# Reshaping an antibody interface on Csx16

The surface this antibody covers on Csx16, a CRISPR-associated protein from Betaproteobacteria, is largely hydrophobic. Helices and strands contribute aromatic rings, small alanines and branched aliphatic side chains, with a few polar groups among them.

Target sequence: MTTYFVSRHTGAIEWIKQQPQWQIDEFTQHLDVTRIQAGDMVLGTLPLHLAAEVCSRGAKFYFGAVLD

Starting antibody Fv: VH: EVHLLESGGNLVQPGGSLRLSCAASGFNLSNYIMSWVRQAPGKGLEWVSGVNEVFGEIDYADAVKGRFTITRDNSKNTLYLQMNSLRAEDTAIYYCAKQELFPPPNVDYSWGQGTLVTVSS VL: DIQMTQSPSSLSASVGDRVTITCQASQDIVFQLAWYQQKPGKAPELRIYDASNLGTGVPSRFSGSGSGTDFTFTISSLQPEDIATYYCQQYVLLRWTFGPGTKVDIK

Structure prediction before any mutation:
């Protein structure tokens, strides 16, 4: 199980690092969805089609913000 | 410990203005998604506006865009809703609500008790 | 916007009955759905988050299931204090949307 944080927002990255309830394994600006495995967790900002792909691979995704 | 208290609801005429306040205690409101949700008498819940300070996002329902402004004062730990050009259809109880940005195991989605806005001539 | 529907709009049941409410989203919200209980004159209170997780302090007779677009809320044994209106809510985006509500009453 790998927890990804996907964001270009510097303030959000610094904020999540200070949240004790989350241990982030990988910080990235661009998620390679082919690496996503069932049971993985993804937090942050993704285009809707990539968020759907993450979920179709059996991972959980939480929006922090929406790319329009 | 977590508490949200709305205030500022009143009777106003169409075209008038009001500012609602939501005083937060037991948490730092800048760490959460904060929203205003309204409920017209006998009707369902309607999201009005929200702020995600962590990601720097603010949004408004189409029905209030251009008339309402959500703001916050982090030194007072207070969320505001400035309502201008009020219409009869804005009559509702206005709730302030807190949402975890990313849910921990012990999620606490808290709402205030609401403040009544009546827009009537 | 993501539209939410609920069924039924109202129901009456006896104490001890199993009650089921359904919610549908107009597009895939995966599991980012909450169920709220609202009693007259009160603010909504969380029952279920992330489709299936109990909120803090919520009795175990409440449960939720589903993913994608179809979700179910269940009270396994209805109690008098469960008389309320129940709303589903998606929170995929900052712009929340709610179902129209289901009024639950005791016959």
């Amino acid at each position: 199980m790998t927890t990804y944080f996907v964001s270009r927002h510097t303030g959000a990255i610094e904020w999540i690092k200070q949240q004790p309830q989350w241990q982030i394994d990988e910080f990235t600006q661009h998620l390679d969805v082919t690496r996503i495995q069932a049971g993985d967790m993804v937090l942050g900002t993704l285009p809707l089609h990539l968020a759907a792909e993450v979920c179709s691979r059996g991972a959980k995704f939480y929006f922090g913000a929406v790319l329009d | 410990e977590v508490h949200l208290l709305e205030s500022g609801g009143n009777l106003v005429q169409p075209g008038g203005s009001l500012r609602l306040s939501c005083a937060a205690s037991g948490f730092n409101l800048s760490n959460y998604i904060m929203s205003w949700v309204r409920q017209a008498p006998g009707k369902g819940l309607e999201w009005v506006s929200g702020v995600n300070e962590v990601f720097g996002e603010i949004d408004y329902a189409d029905a209030v865009k251009g008339r309402f402004t959500i703001t916050r004062d982090n030194s007072k730990n207070t969320l505001y809703l400035q309502m201008n050009s009020l219409r009869a259809e804005d009559t509702a109880i206005y709730y302030c609500a807190k949402q975890e940005l990313f849910p921990p195991p012990n999620v606490d989605y808290s709402w205030g008790q609401g403040t009544l806005v009546t827009v009537s001539s | 916007d993501i539209q939410m529907t609920q069924s039924p709009s109202s129901l009456s049941a006896s104490v001890g009955d199993r009650v089921t409410i359904t919610c549908q989203a107009s597009q895939d919200i995966v599991f980012q759905l909450a169920w709220y209980q609202q009693k007259p004159g009160k603010a909504p209170e969380l029952r279920i988050y992330d489709a299936s997780n109990l909120g803090t302090g919520v009795p175990s007779r409440f449960s939720g299931s589903g993913s994608g677009t179809d979700f179910t809320f269940t009270i396994s044994s209805l109690q008098p204090e469960d008389i309320a209106t129940y709303y589903c809510q998606q929170y995929v985006l900052l712009r929340w949307t709610f179902g129209p509500g289901t009024k639950v009453d005791i016959k």

The prefixes H: and L: mark the antibody's heavy and light chains, and residues without a prefix belong to the target. Numbering is sequential along each chain. All structures and binding effects here are computed, not measured, and may be mistaken.

At the start, H:F102 in CDR-H3 sits among F5, W15, I16, W22, L43 and Y62. CDR-H2 covers A12, while the light chain reaches C55, K60, Y62 and V66. Each mutant is built on and compared with the working design, the best so far.

## H:N31F, H:N52Y and H:L101W

Together, H:N31F, H:N52Y and H:L101W are predicted to impair binding. In the working design, H:N31 hydrogen-bonds to W15, H:L101 rests against the same residue, and H:N52 has no consistent partner. Phenylalanine lacks asparagine's hydrogen-bonding amide, and the new rings may crowd the site, but the mutant's placement is too uncertain to tell.

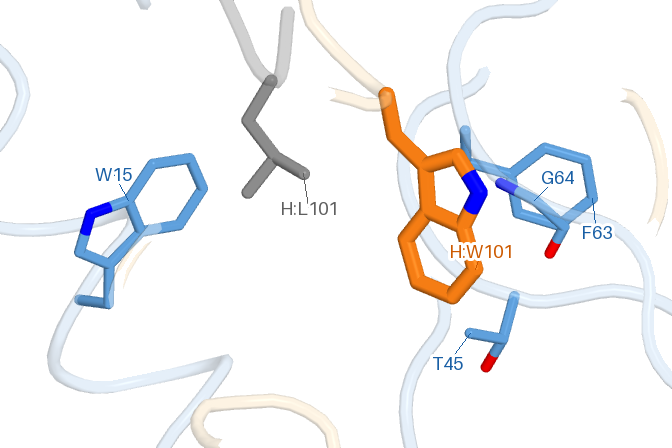
H:L101W is shown with the old side chain in gray, the new one in orange, and target residues W15, T45, F63 and G64 in blue. Throughout, dashed lines are the polar contacts of just the one model drawn; some don't hold up in repeat predictions, and the text doesn't count them.

## H:L101E and L:L93E

With H:L101E and L:L93E, predicted affinity decreases sharply. The heavy-chain leucine lies against W15 and the light-chain one against V66, whereas the glutamates cannot be placed reliably. Burying charge against nonpolar surface is costly, which plausibly explains the loss.

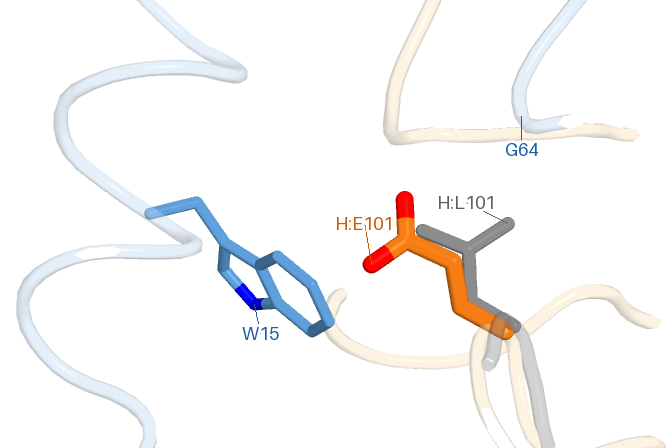
H:L101E, laid onto the earlier design's pose, appears with target W15 and G64.

## H:V54F, H:F55L and L:F31Y

The combination of H:V54F, H:F55L and L:F31Y is computed to be unfavorable. Originally, H:V54 touches A12 and W15, H:F55 covers A12, G44 and G64, and L:F31 meets K60 and Y62. Shifting bulk between the CDR-H2 neighbors may spoil their fit around A12, though no dependable arrangement emerges for this mutant.

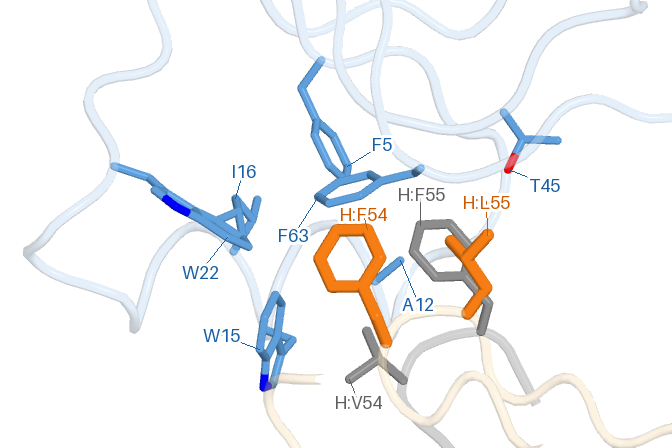
H:F55L and H:V54F are drawn with target F5, A12, W15, I16, W22, T45 and F63.

## H:P103T and L:F31Q

H:P103T with L:F31Q leaves predicted affinity about the same, so neither is kept. Threonine only grazes Y62, where proline sat snugly, and glutamine gives up the ring's contacts with K60 and Y62. Elsewhere, new contacts with H9, G44 and L67 may offset these losses and others at A65 and V66.

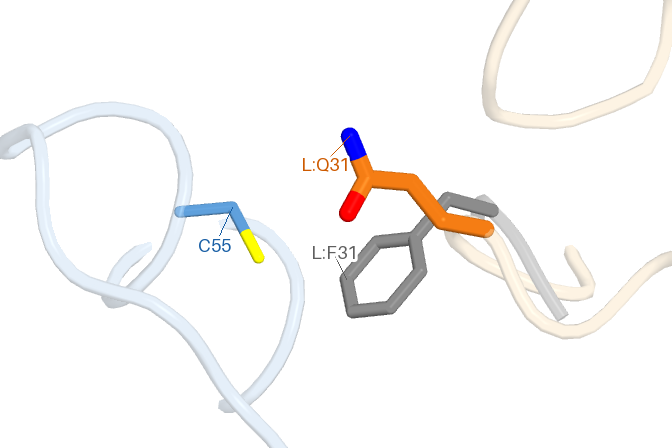
L:F31Q appears with target C55, the old binder laid onto the new pose.

## H:V54W and L:V30F

The mutant carrying H:V54W and L:V30F is predicted to bind more weakly. Both valines face helices, H:V54 at A12 and W15 and L:V30 at C55. Large rings may not fit there, although their own contacts remain uncertain.

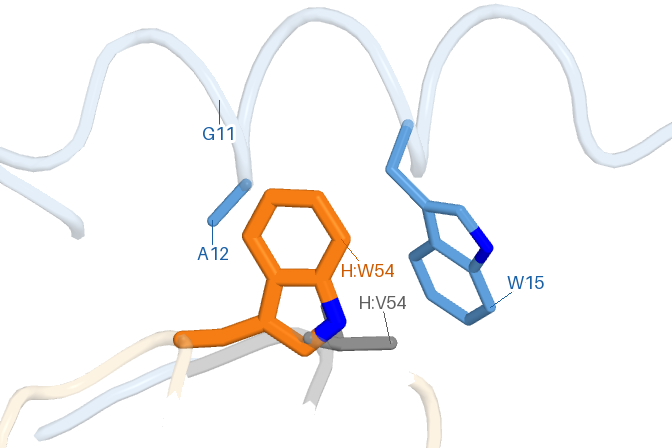
H:V54W is shown with target G11, A12 and W15.

## H:V54G and H:G56T

The modelled interface deteriorates badly with H:V54G and H:G56T. Glycine removes the side chain that meets A12 and W15, while threonine replaces a glycine that only brushes H9. The mutant has no trustworthy position on the target, perhaps because moving a glycine changes the loop's preferred shape as well as its packing.

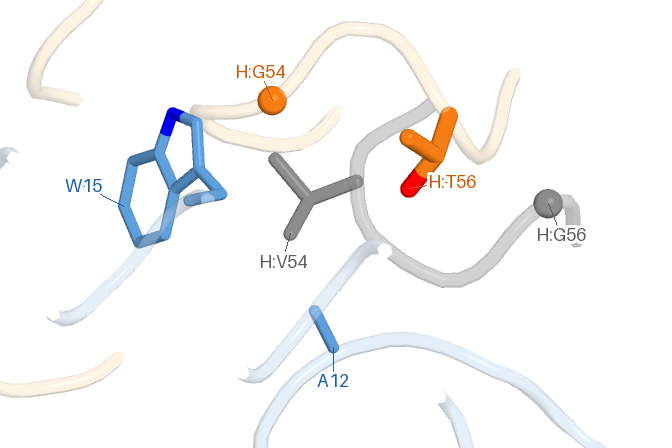
H:V54G and H:G56T appear with target A12 and W15.

## H:V54L and L:L93G

Pairing H:V54L with L:L93G is predicted to impair binding. Leucine lengthens the side chain facing A12 and W15, and glycine deletes the one touching V66. With the new geometry unresolved, either substitution could be responsible.

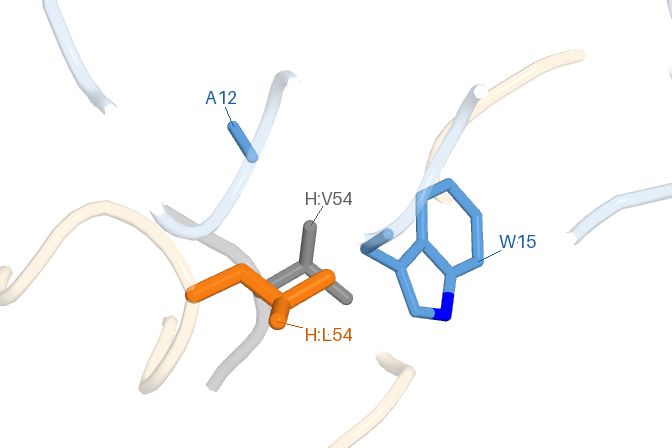
H:V54L is drawn with target A12 and W15.

## H:E100D and H:L101V

Predicted affinity increases with H:E100D and H:L101V, and this mutant becomes the working design. Neither acid at H:100 makes lasting contact with the target, and valine retains leucine's contact with W15. Elsewhere, H:F102 gains G44, H:F55 gains H9, and H:E57 trades A65 for L67. The shorter side chains may let neighboring residues settle more closely.

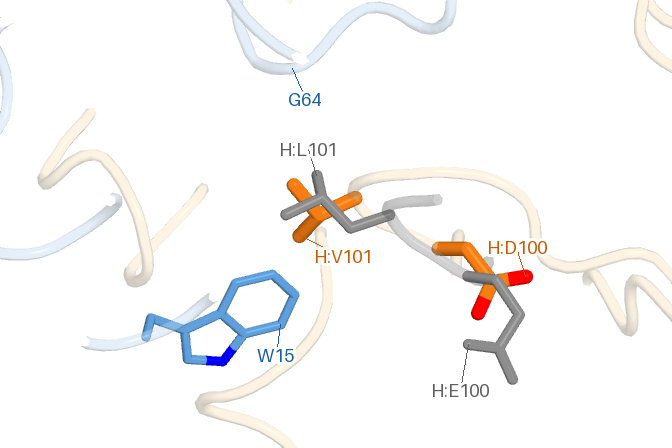
H:L101V and H:E100D are shown with target W15 and G64.

## H:N52E and L:F31Y

H:N52E plus L:F31Y is computed to be unfavorable. L:F31 now rests on C55, and tyrosine keeps that contact while adding a hydrogen bond to the F61 backbone. Glutamate loses asparagine's faint touch on A65. The contacts do not clearly explain the decline, but they show that an added hydrogen bond guarantees no net gain.

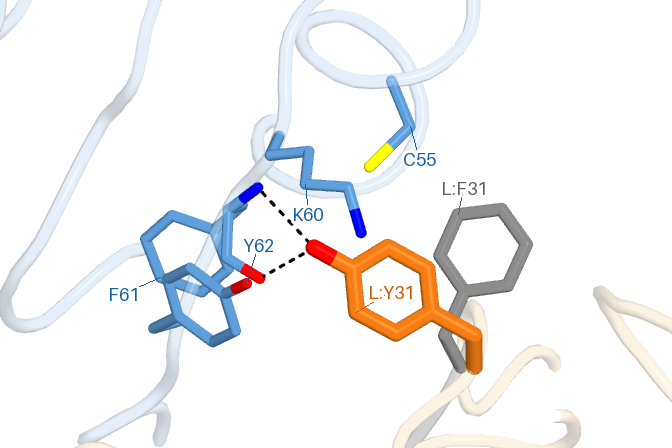
L:F31Y appears with target C55, K60, F61 and Y62.

## H:V54A, H:P103F and L:F31L

With H:V54A, H:P103F and L:F31L, the antibody is predicted to bind much more weakly. The replaced valine meets A12 and W15, the proline Y62, and the phenylalanine C55. Their successors cannot be located with confidence. Reduced packing and the loss of proline's constraint on CDR-H3 are both possible causes.

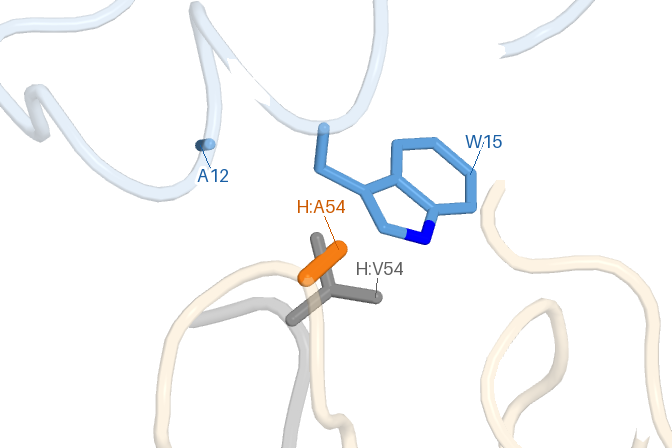
H:V54A is drawn with target A12 and W15.

## H:N52V, H:G56D and L:F31Q

The modelled interface improves with H:N52V, H:G56D and L:F31Q, and all three carry forward. Where asparagine skimmed A65, H:V52 lies against F63. H:D56 makes fuller contact with the histidine H9, while L:Q31 leaves C55 and just reaches K60.

H:I33 and H:F55 also engage F63, and H:F55 exchanges H9 for F5. H:E57 loses L67 and H:V101 loses W15. A hydrophobic cluster around F63 may outweigh those losses, though no substitution can take sole credit.

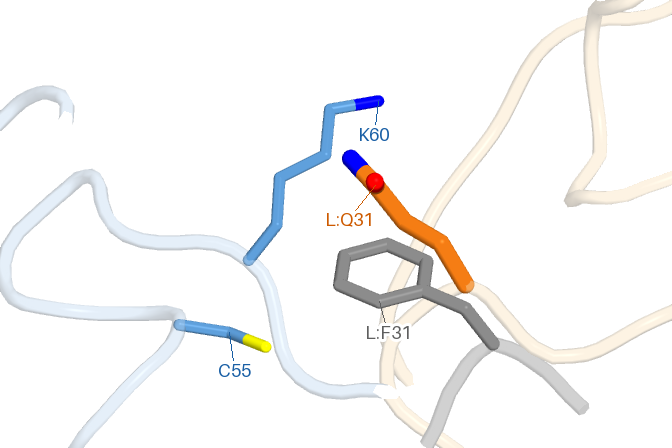
L:F31Q is shown with target C55 and K60.

## H:F55L and L:V92I

Predicted affinity decreases steeply with H:F55L and L:V92I. H:F55 spans F5, A12, T45 and F63, but leucine keeps only F63. L:I92 preserves valine's contact with L48 and its backbone hydrogen bond with A65.

The losses spread: H:V54 leaves A12, L:L93 leaves V66, and L:Q32 loses its hydrogen bond to the F61 backbone. The missing ring is the likelier cause, although the bulkier isoleucine could disturb the light chain.

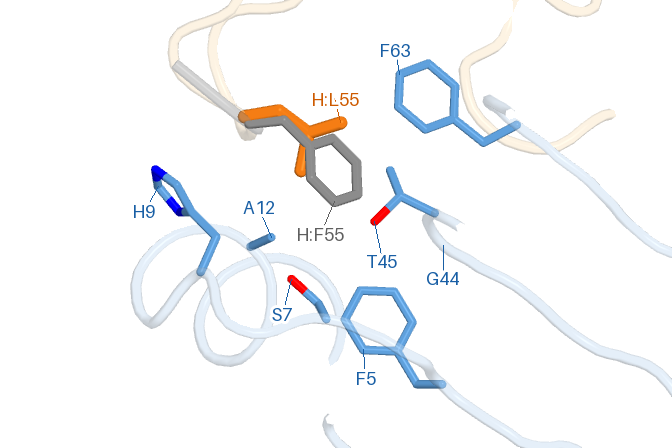
H:F55L appears with target F5, S7, H9, A12, G44, T45 and F63.

## L:D28V and L:V30T

The mutant with L:D28V and L:V30T is predicted to bind more tightly and becomes the working design. Position L:28 stays at the fringe of L48 and A52. L:V30 touched A52 and C55, whereas the similarly sized threonine meets A51, C55 and F61.

L:Q31 now leans on K60 and takes over the hydrogen bond to the F61 backbone from L:Q32, which rests against F61 instead. H:D56 loses its packing against H9. The gain may reflect a better seating of CDR-L1 as a whole.

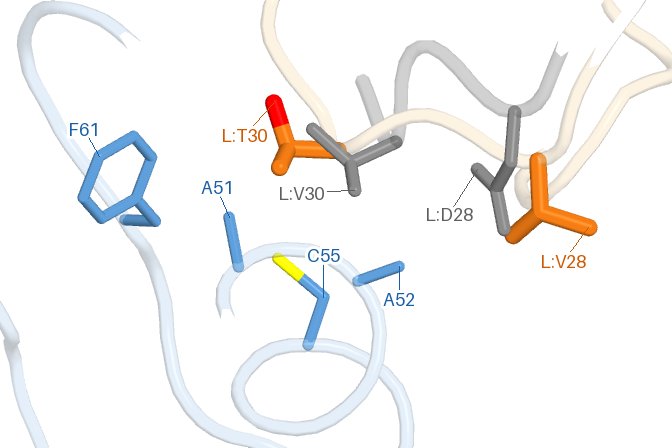
L:V30T and L:D28V are drawn with target A51, A52, C55 and F61.

## H:N31G and L:L93I

H:N31G with L:L93I is computed to be roughly neutral, and the working design stays. Glycine loses the hydrogen bond and most of the contact with W15. Isoleucine keeps A65 and L67 but drops V66, while L:I2 picks up L67. The W15 hydrogen bond appears dispensable here, unless the light-chain change compensates.

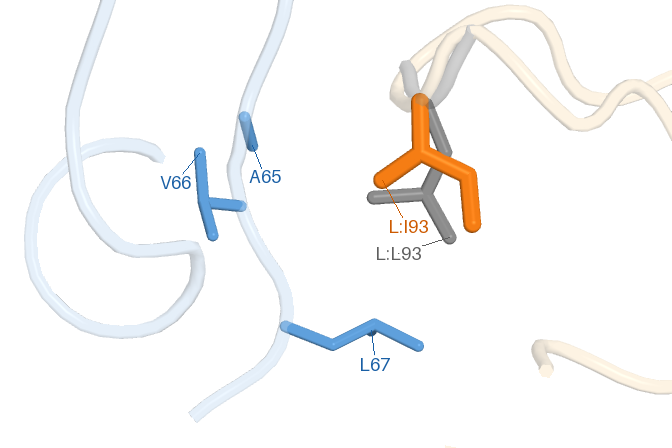
L:L93I is shown with target A65, V66 and L67.

## H:V107A and L:L93I

Predicted affinity holds about steady with H:V107A and L:L93I, so neither is adopted. Position H:107 has no regular target partner before or after. Isoleucine again retains A65 and L67 without V66, L:I2 gains L67, and H:E57 gains F63. Either leucine or isoleucine seems acceptable at L:93.

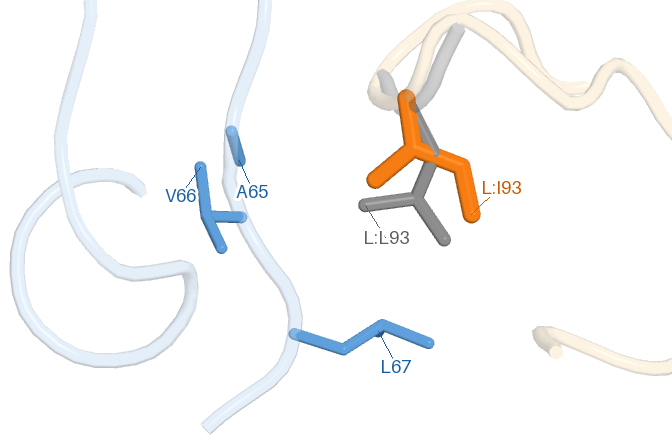
L:L93I in this mutant appears with target A65, V66 and L67.

## The resulting design

The best design overall carries H:N52V, H:G56D, H:E100D, H:L101V, L:D28V, L:V30T and L:F31Q. It is predicted to bind far more tightly than the start, and its interface is modelled with confidence.

Final sequence: VH: EVHLLESGGNLVQPGGSLRLSCAASGFNLSNYIMSWVRQAPGKGLEWVSGVVEVFDEIDYADAVKGRFTITRDNSKNTLYLQMNSLRAEDTAIYYCAKQDVFPPPNVDYSWGQGTLVTVSS VL: DIQMTQSPSSLSASVGDRVTITCQASQVITQQLAWYQQKPGKAPELRIYDASNLGTGVPSRFSGSGSGTDFTFTISSLQPEDIATYYCQQYVLLRWTFGPGTKVDIK

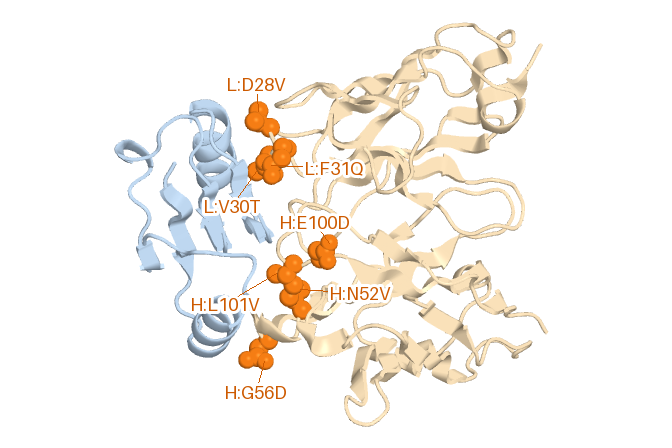
The final complex shows the target in pale blue and the binder in pale orange, with side chains that differ from the start as orange spheres.

## What Csx16 wants from a binder

The predictions favor an aromatic core surrounded by compact hydrophobic side chains. H:F102, never substituted, contacts F5, W15, I16, W22, L43, G44, Y62 and F63 in the final model. H:F55 covers A12, T45 and F63, while H:I33, H:V52 and H:V101 complete the cluster around F63. H:V54 meets A12 and W15, and H:P103 meets Y62.

Around that core, the favored design uses polar groups that have partners. In the final model, H:D56 hydrogen-bonds to H9, L:D50 to Y62, and L:Q31 and L:Q32 to the backbones of F61 and F63, respectively. Small L:T30 fits beside C55, and aliphatic L:V92 and L:L93 cover L48 and the stretch from A65 to L67.

The predictions argue against resizing H:V54, shrinking H:F55 to leucine, placing tryptophan or glutamate at H:101, and placing glycine or glutamate at L:93. Each of those substitutions comes with others, so the individual warnings are inferences. Overall, the models favor keeping the central rings and making modest adjustments around them.